An aspartate, set on a strand directly beside an arginine, marks this site on UDP-4-amino-4,6-dideoxy-N-acetyl-beta-L-altrosamine N-acetyltransferase from Synergistota. Every structure and binding outcome here is computed, not measured.

Target sequence: MNRKVIFKDLTEVPALAPLILKWRNSPEVRAQMLRQHLISEEEHARWLETVSKAGASTFVRVAFWGDRPFGVVNLSDVDRAFSCALWGLYIGEPDLRGRGLGKALLAHLLFWGFEELSLYRLYASVLEKNTAAQVLYGKAGFRDEGVWKGHVLTERGRQDLLWVGMTAPEWPRYREKAKNWLL

Starting minibinder: MEEEFEGLVQLYELFVEDPELYDIYEEEFEEEIRKFLKDDSDQEAFRRFFYRSVRRGSSPEDFKKALKLFLE

The predicted pose of the binder on its target:
């Protein structure tokens, strides 16, 4: 079934905050994150306050497949002076991984950053062992920008942290592809 | 099947052992990429991923997993 993916700002669906905490603390989501510690309810509440305040530099949208929330996209460290943002995304629902929904998340994020917010630059990091994310980001047109060697300490040891980016002049080349990922 | 990947895996293993062989096998590498992926932007993304994997010495098993991801 080819359901449409829709997105809502977290501030419009505050009842989903507990679900986001559950997703973030799941082993599969944690394994792909930069910071992999378990998040307490207190840390989560503080984070929710931060993203809800006027003047926030972090914006969070929850993705729905049909009526079902399944994932998150975010823009963080949004800097209006340099016109750039760090971004992230994940699929929280385990049974919805491997169905191409990651493409929809990343496509939305590209239109959000480059067209809705008119940012000049989007950038992100990815763990060296997260091959799926690396492939997805490359297909979307993100270019390698650097490596922070051994930066992340995980339960399995240190991993390099890979950095990718895209600028507004590069975006038009990939726009049609991203649009098709949303359909 | 996995046969479509054999050429790329063989080239990967060769270049991990000796990256200077890329200059010798460049045409074969490009031909294998055209068999593997039809979209020019996917081919570009794959070249970047391939070179990074070689430079970092990723295992052939990890590289093979990535091949399937590029087809999705």
């Amino acid at each position: 079934m080819n359901r449409k993916v829709i997105f809502k700002d977290l501030t419009e669906v505050p009842a989903l905050a507990p679900l986001i905490l559950k997703w973030r603390n799941s082993p599969e989501v944690r394994a792909q994150m930069l910071r992999q510690h378990l998040i307490s309810e207190e840390e989560h509440a503080r984070w929710l306050e931060t993203v809800s305040k006027a003047g926030a530099s972090t914006f969070v949208r929850v993705a729905f497949w049909g009526d079902r929330p399944f994932g998150v996209v975010n823009l963080s460290d949004v800097d209006r002076a340099f016109s750039c943002a760090l971004w992230g995304l994940y699929i929280g629902e385990p049974d919805l991984r491997g169905r191409g929904l990651g493409k929809a998340l990343l496509a939305h994020l590209l239109f959000w950053g480059f067209e809705e917010l008119s940012l000049y630059r989007l950038y992100a990091s990815v763990l060296e062992k997260n091959t799926a994310a690396q492939v997805l980001y490359g297909k979307a047109g993100f270019r390698d920008e650097g490596v922070w060697k051994g930066h992340v300490l995980t339960e399995r040891g240190r991993q390099d942290l890979l950095w990718v980016g895209m600028t507004a002049p590069e975006w038009p080349r990939y726009r049609e592809k991203a649009k098709n990922w949303l359909l | 099947m996995e046969e479509e990947f054999e050429g790329l895996v063989q080239l990967y293993e060769l270049f991990v052992e000796d990256p200077e062989l890329y200059d010798i096998y460049e045409e074969e590498f490009e031909e294998e990429i055209r068999k593997f992926l039809k979209d020019d932007s996917d081919q570009e993304a794959f070249r970047r991923f391939f070179y990074r994997s070689v430079r970092r010495g990723s295992s052939p098993e990890d590289f093979k997993k990535a091949l399937k991801l590029f087809l999705e």

The 72-residue binder meets that aspartate, Asp144, and the nearby target helices mainly through its own helices 3 and 4. Residues numbered above 100 always belong to the target. Each mutant is compared with its parent, the best design so far.

## Mutant 1: three arginines

Arg48Glu/Arg52Asn/Arg56Pro alters helix 3. In the parent, Arg48 touches target Gly138 and Arg143, Arg52 bonds to Gln134 and Asp144, and Arg56 pairs with Glu128 and Asp160. With these replacements, predicted affinity falls sharply. No reliable complex emerges, plausibly because salt bridges are removed while proline strains the helix.

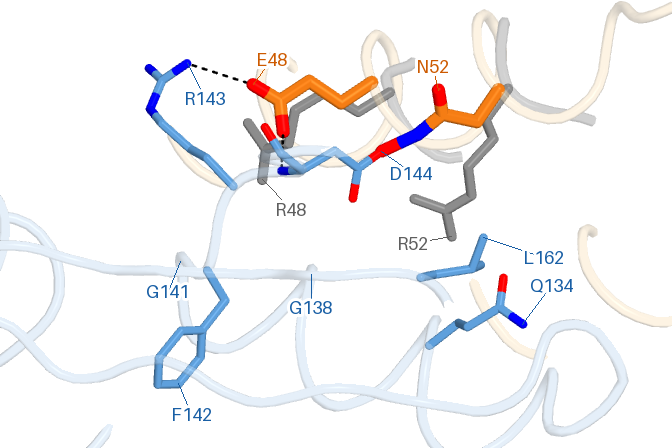
Arg48Glu/Arg52Asn near target Gln134, Arg143 and Asp144, with old side chains gray, new ones orange and target residues blue. In every panel, a dashed line is a polar contact in that particular model; a bond that most other predictions lack is treated as absent in the text.

## Mutant 2: positions 44, 49 and 69

Glu44Trp/Phe49Gly/Leu69Met spans both contact helices. Glu44 pairs with target Arg173, Phe49 grazes Thr131, Gln134 and Val135, and Leu69 rests on Thr131, Ala132 and Val135. In this mutant, the modelled interaction is greatly weakened. The binder's placement becomes uncertain; a lost salt bridge and a flexible glycine within helix 3 may both contribute.

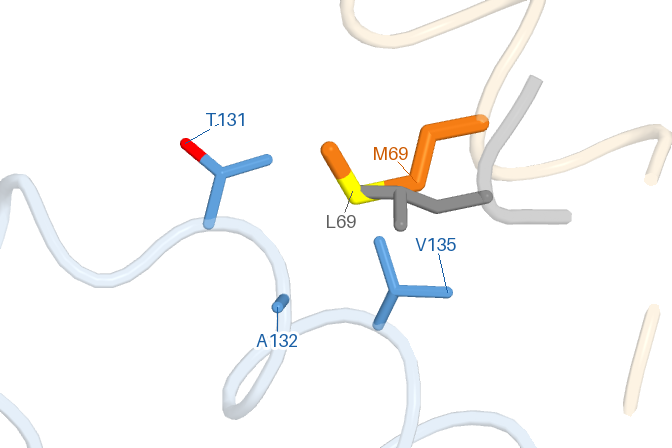
Leu69Met beside target Thr131, Ala132 and Val135.

## Mutant 3: positions 45 and 52

Ala45Leu/Arg52Asp enlarges an alanine lying against target Gly138 and reverses the charge facing Gln134 and Asp144. The predicted interaction gains strength, and this mutant becomes the parent.

Leu45 reaches target Lys139 and Tyr174. Binder Arg48 gains hydrogen bonds to Tyr174 and the Gly141 backbone, and Phe49 settles against Gln134, although Ser41 loses its bond to Lys177. Since Asp52 sits against the like-charged Asp144, fuller packing by leucine is the likelier benefit, but neither replacement is tested alone.

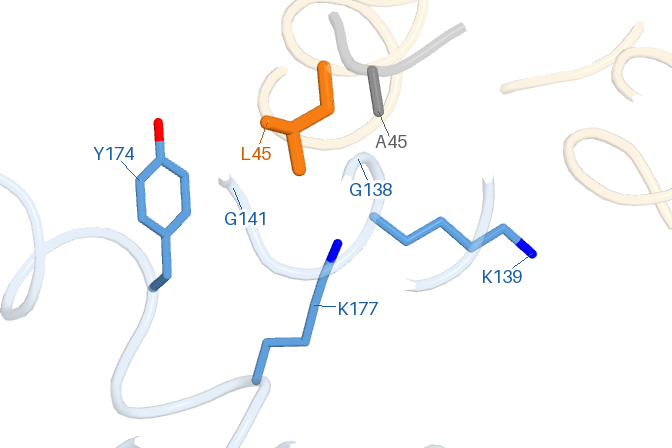
Ala45Leu among target Gly138, Lys139, Tyr174 and Lys177.

## Mutant 4: positions 44, 49 and 65

In Glu44Pro/Phe49Lys/Lys65Arg, the outgoing Phe49 covers target Gln134 and Val135, while Glu44 and Lys65 only brush Arg173 and Thr131, respectively. These replacements push predicted binding far downward. No dependable arrangement is found, perhaps because proline disturbs helix 3 and lysine brings charge to a nonpolar contact.

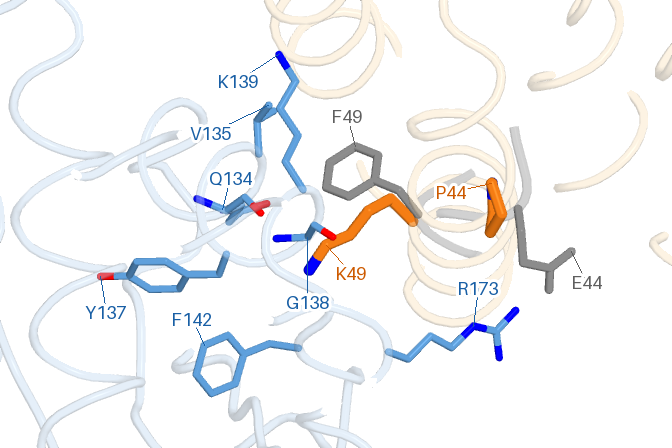
Phe49Lys/Glu44Pro laid onto the parent's pose, near target Gln134, Val135 and Arg173.

## Mutant 5: positions 48 and 56

Arg48Asn/Arg56Ile removes two arginines from helix 3. Arg48 bonds to target Gly141 and Tyr174 but lies against the like-charged Arg143. Arg56, in this parent, bonds to Gln134 and Asp144 and lies across Val147 and Leu162. The computed effect on binding is detrimental.

Asn48 still touches Arg143, Ile56 meets Asp144, Val147 and Leu162, and binder Asp52 gains bonds to Arg143 and the Asp144 backbone. These contacts apparently do not repay the loss of the arginines' polar bonds.

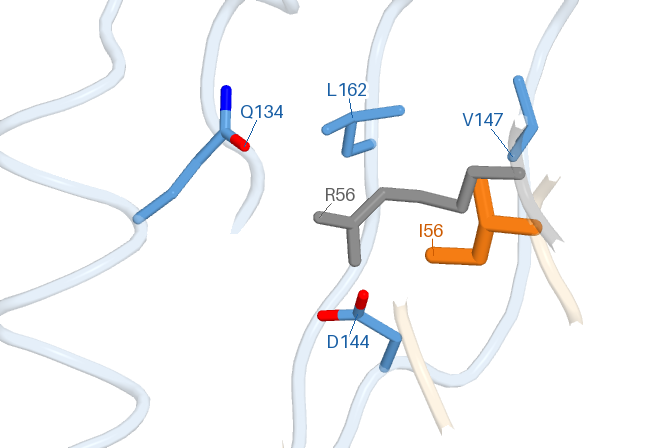
Arg56Ile beside target Gln134, Asp144, Val147 and Leu162.

## Mutant 6: neighbors on helix 3

Arg48Gln/Phe49Leu changes the arginine that touches target Gly141, Arg143 and Tyr174, and the ring over Gln134 and Val135. Carrying both replacements, the mutant is expected to bind much more weakly than the parent. It takes up no clear position, possibly because neighboring polar and nonpolar contacts are disturbed together.

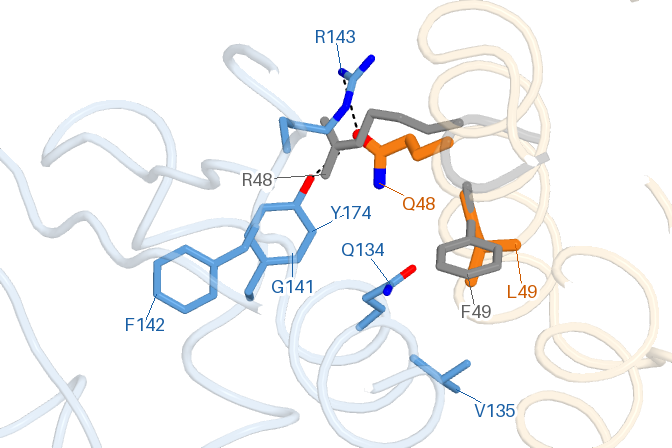
Arg48Gln/Phe49Leu near target Gln134, Val135, Arg143 and Tyr174.

## Mutant 7: positions 42, 56 and 70

Asp42Ser/Arg56Lys/Phe70Gln reaches across the interface. Asp42 pairs with target Lys177, Arg56 bonds to Gln134 and Asp144, and Phe70, on helix 4, lies against Val135 and Lys139. Modified this way, the binder drops steeply in predicted affinity. The complex is too uncertain to read. Lysine preserves the charge at 56, so suspicion falls more on the lost acid and ring.

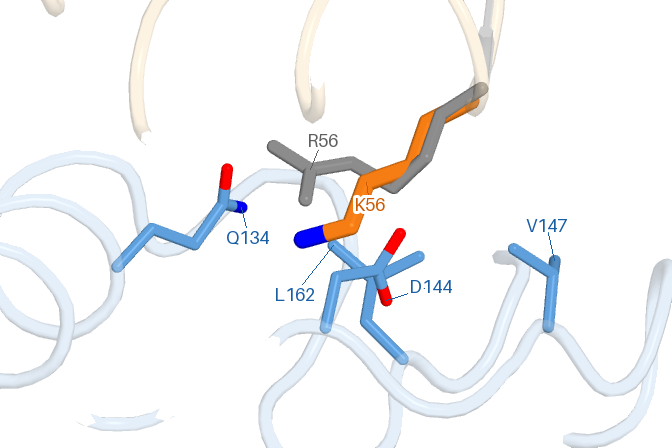
Arg56Lys laid onto the parent's pose, near target Gln134, Asp144, Val147 and Leu162.

## Mutant 8: two phenylalanines

Phe49Leu/Phe70Leu exchanges both rings that touch target Val135 for smaller nonpolar side chains. In this mutant, the predicted interaction is severely weakened. No convincing docking remains, which suggests that hydrophobicity is not enough and that size or ring shape matters at one or both positions.

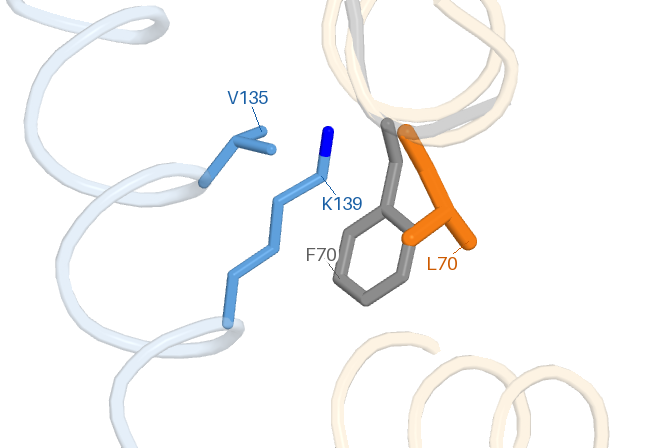
Phe70Leu beside target Val135 and Lys139.

## Mutant 9: positions 48 and 69

Arg48Tyr/Leu69Lys replaces the arginine bonded to target Gly141 and Tyr174, and the leucine covering Ala132 and Val135. The modelled interaction loses much of the parent's strength. Its geometry is unresolved, but lysine would be costly to bury on that nonpolar patch, and tyrosine may fit poorly beside Arg143.

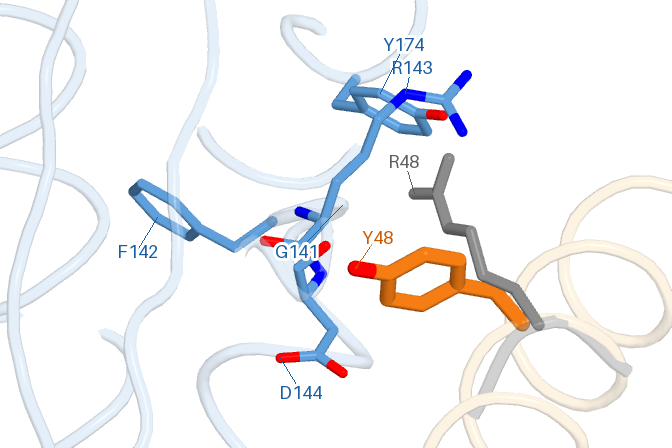
Arg48Tyr laid onto the parent's pose, near target Gly141, Arg143 and Tyr174.

## Mutant 10: positions 49, 55 and 70

Phe49Gln/Arg55Glu/Phe70Leu changes both rings on target Val135, along with an arginine paired with Asp144. The combination drives computed binding far downward and leaves no trustworthy complex. Beyond the loss of aromatic packing, Glu55 may be repelled by Asp144.

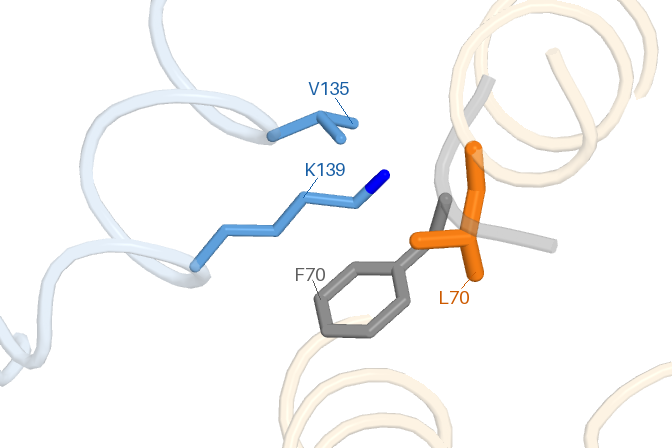
Phe70Leu with target Val135 and Lys139.

## Mutant 11: positions 52 and 70

Asp52Glu/Phe70Met lengthens the acid beside target Asp144 and replaces the ring on Val135 and Lys139. The predicted effect is strongly detrimental, and the binder cannot be placed with confidence. Flexible methionine may be a poor substitute for a flat ring, or the longer acid may worsen repulsion.

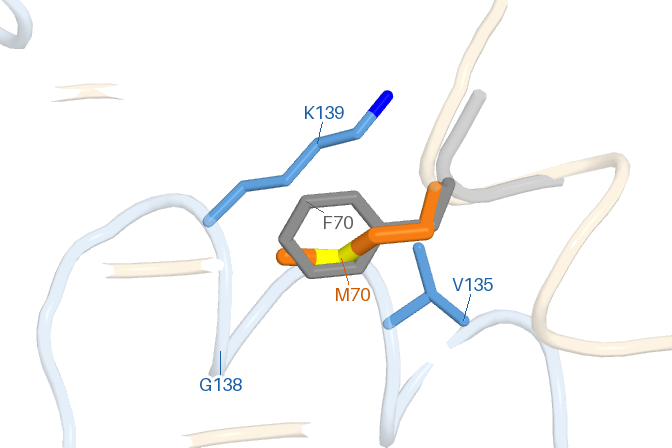
Phe70Met near target Val135, Gly138 and Lys139.

## Mutant 12: positions 48, 53 and 56

Arg48Asn/Ser53Lys/Arg56Ile repeats mutant 5 and also replaces Ser53, which has no lasting target contact. Again, Arg48 starts out bonded to target Gly141 and Tyr174, and Arg56 to Gln134 and Asp144. Carrying all three replacements, the mutant is predicted to bind more strongly, and it becomes the parent.

Lys53 forms a hydrogen bond with Gln134 and a salt bridge with Asp144. As in mutant 5, Ile56 covers Val147 and Leu162, Asp52 engages Arg143 and the Asp144 backbone, and Leu45 reaches Lys177. Binder Arg55 loses its salt bridge to Asp144, and Phe49 its packing against Gln134.

Only Ser53Lys separates the two mutants, so it earns the credit in this background. The likely reason is that lysine takes over the polar work of Arg56, leaving the nonpolar work to isoleucine.

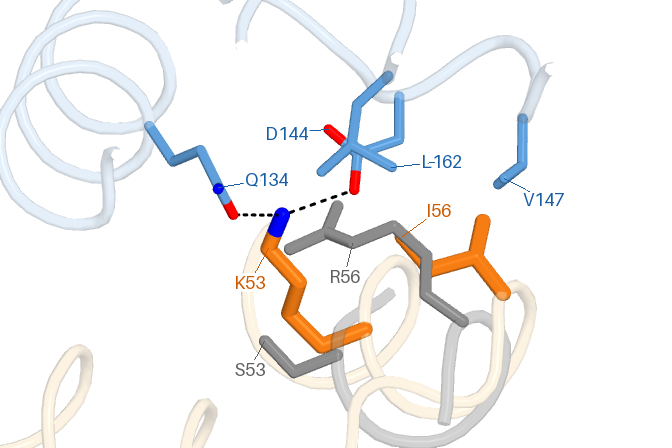
Arg56Ile/Ser53Lys beside target Gln134, Asp144, Val147 and Leu162.

## Mutant 13: positions 55, 65 and 66

In Arg55Trp/Lys65Arg/Ala66Glu, the outgoing Arg55 bonds to the backbone of target Asp144, Lys65 leans on Thr131, and Ala66 skims Val135. With these replacements, predicted affinity falls a long way. No settled binding mode appears. Tryptophan may crowd the target strand, and glutamate may be unwelcome near the valine.

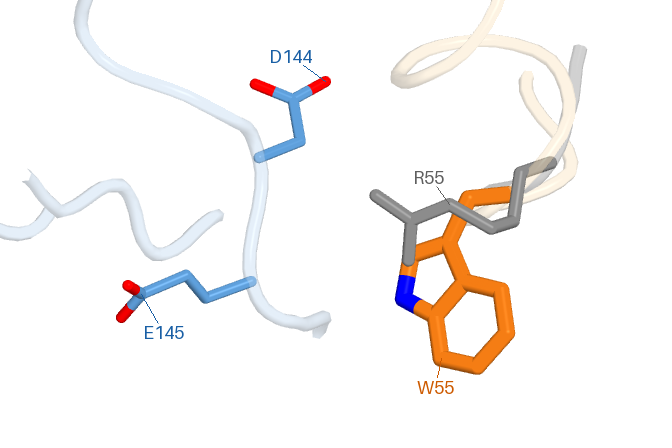
Arg55Trp beside target Asp144 and Glu145.

## Mutant 14: positions 45 and 48

Leu45Glu/Asn48Gln changes the leucine nestled among target Lys139, Tyr174 and Lys177, and lengthens the amide against Arg143. In this mutant, the computed interaction is greatly weakened.

Glu45 pairs with Lys177 but no longer packs against Tyr174, and binder Asp42 loses its own bridge to Lys177. Gln48 adds hydrogen bonds to Arg173 and Tyr174. One salt bridge is thus traded for another, and the extra polar bonds probably cannot replace buried nonpolar surface.

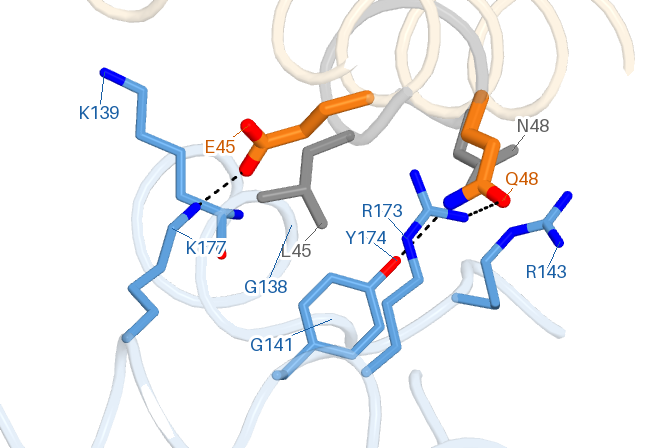
Leu45Glu/Asn48Gln among target Lys139, Arg143, Arg173, Tyr174 and Lys177.

## Mutant 15: positions 41 and 51

Ser41Val/Tyr51Ile changes two helix 3 residues with no persistent target contact in the parent. The predicted interaction gains strength, making this the new parent. Val41 now rests against target Tyr174, and binder Glu44 gains a hydrogen bond to the same tyrosine. Ile51 makes no steady contact, so valine is the more plausible contributor, although an indirect effect from position 51 remains possible.

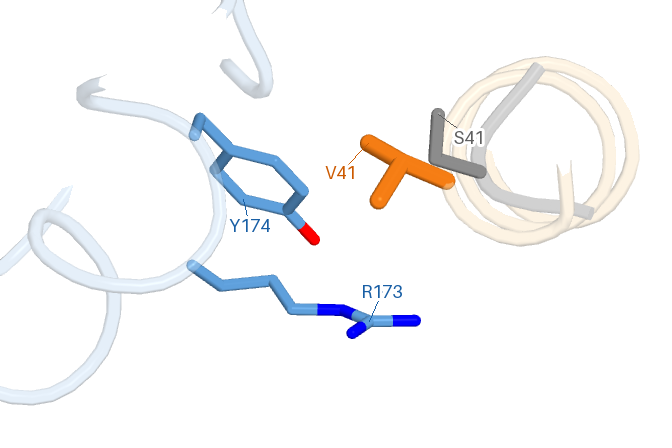
Ser41Val beside target Arg173 and Tyr174.

## Mutant 16: positions 14 and 64

Leu14Ile/Lys64Tyr alters residues on helices 1 and 4, neither in regular contact with the target. The pair leaves predicted binding about where it was, and the parent is retained. The new side chains also stay off the interface, which probably explains the neutral result.

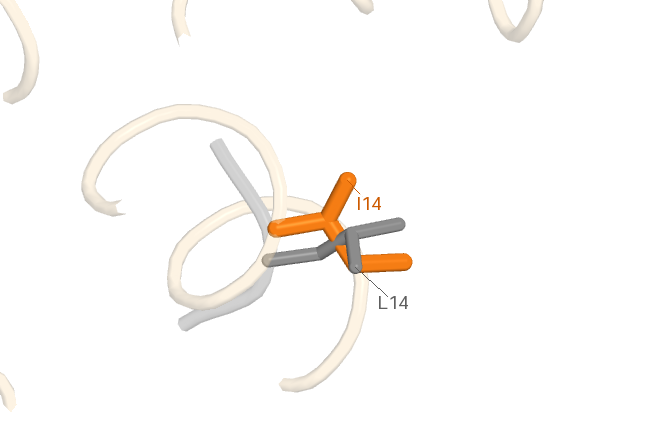
Leu14Ile, with no target residue close enough to be drawn.

## The resulting design and its site

The best design is mutant 15, which carries Ser41Val/Ala45Leu/Arg48Asn/Tyr51Ile/Arg52Asp/Ser53Lys/Arg56Ile. Its interface is confidently modelled, and its predicted binding is far better than that of the start.

Final sequence: MEEEFEGLVQLYELFVEDPELYDIYEEEFEEEIRKFLKDDVDQELFRNFFIDKVRIGSSPEDFKKALKLFLE

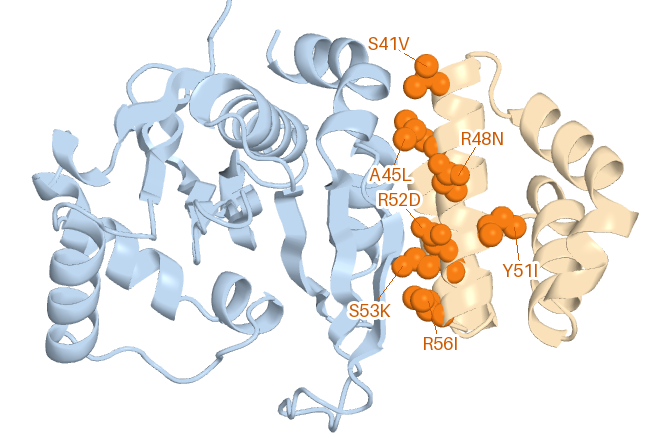
The whole final complex, with the target pale blue, the binder pale orange and side chains that differ from the start as orange spheres.

Around target Asp144, the predictions favor a division of labor: Lys53 for Asp144 and Gln134, Asp52 for Arg143, a compact Asn48 alongside, and nonpolar Ile56 over Val147 and Leu162. Around target Tyr174, they favor aliphatic Val41 and Leu45, flanked by acids at binder positions 40, 42 and 44 that pair with Arg173 and Lys177. Over target Val135, they favor keeping Phe49, Leu69 and Phe70.

The predictions disfavor charged side chains at binder positions 45, 49 and 69, loss of either ring, and proline or glycine within helix 3, although each warning comes from mutants with several replacements. They also disfavor removing Arg48 and Arg56 together unless another positive side chain takes up the bonds to target Gln134 and Asp144.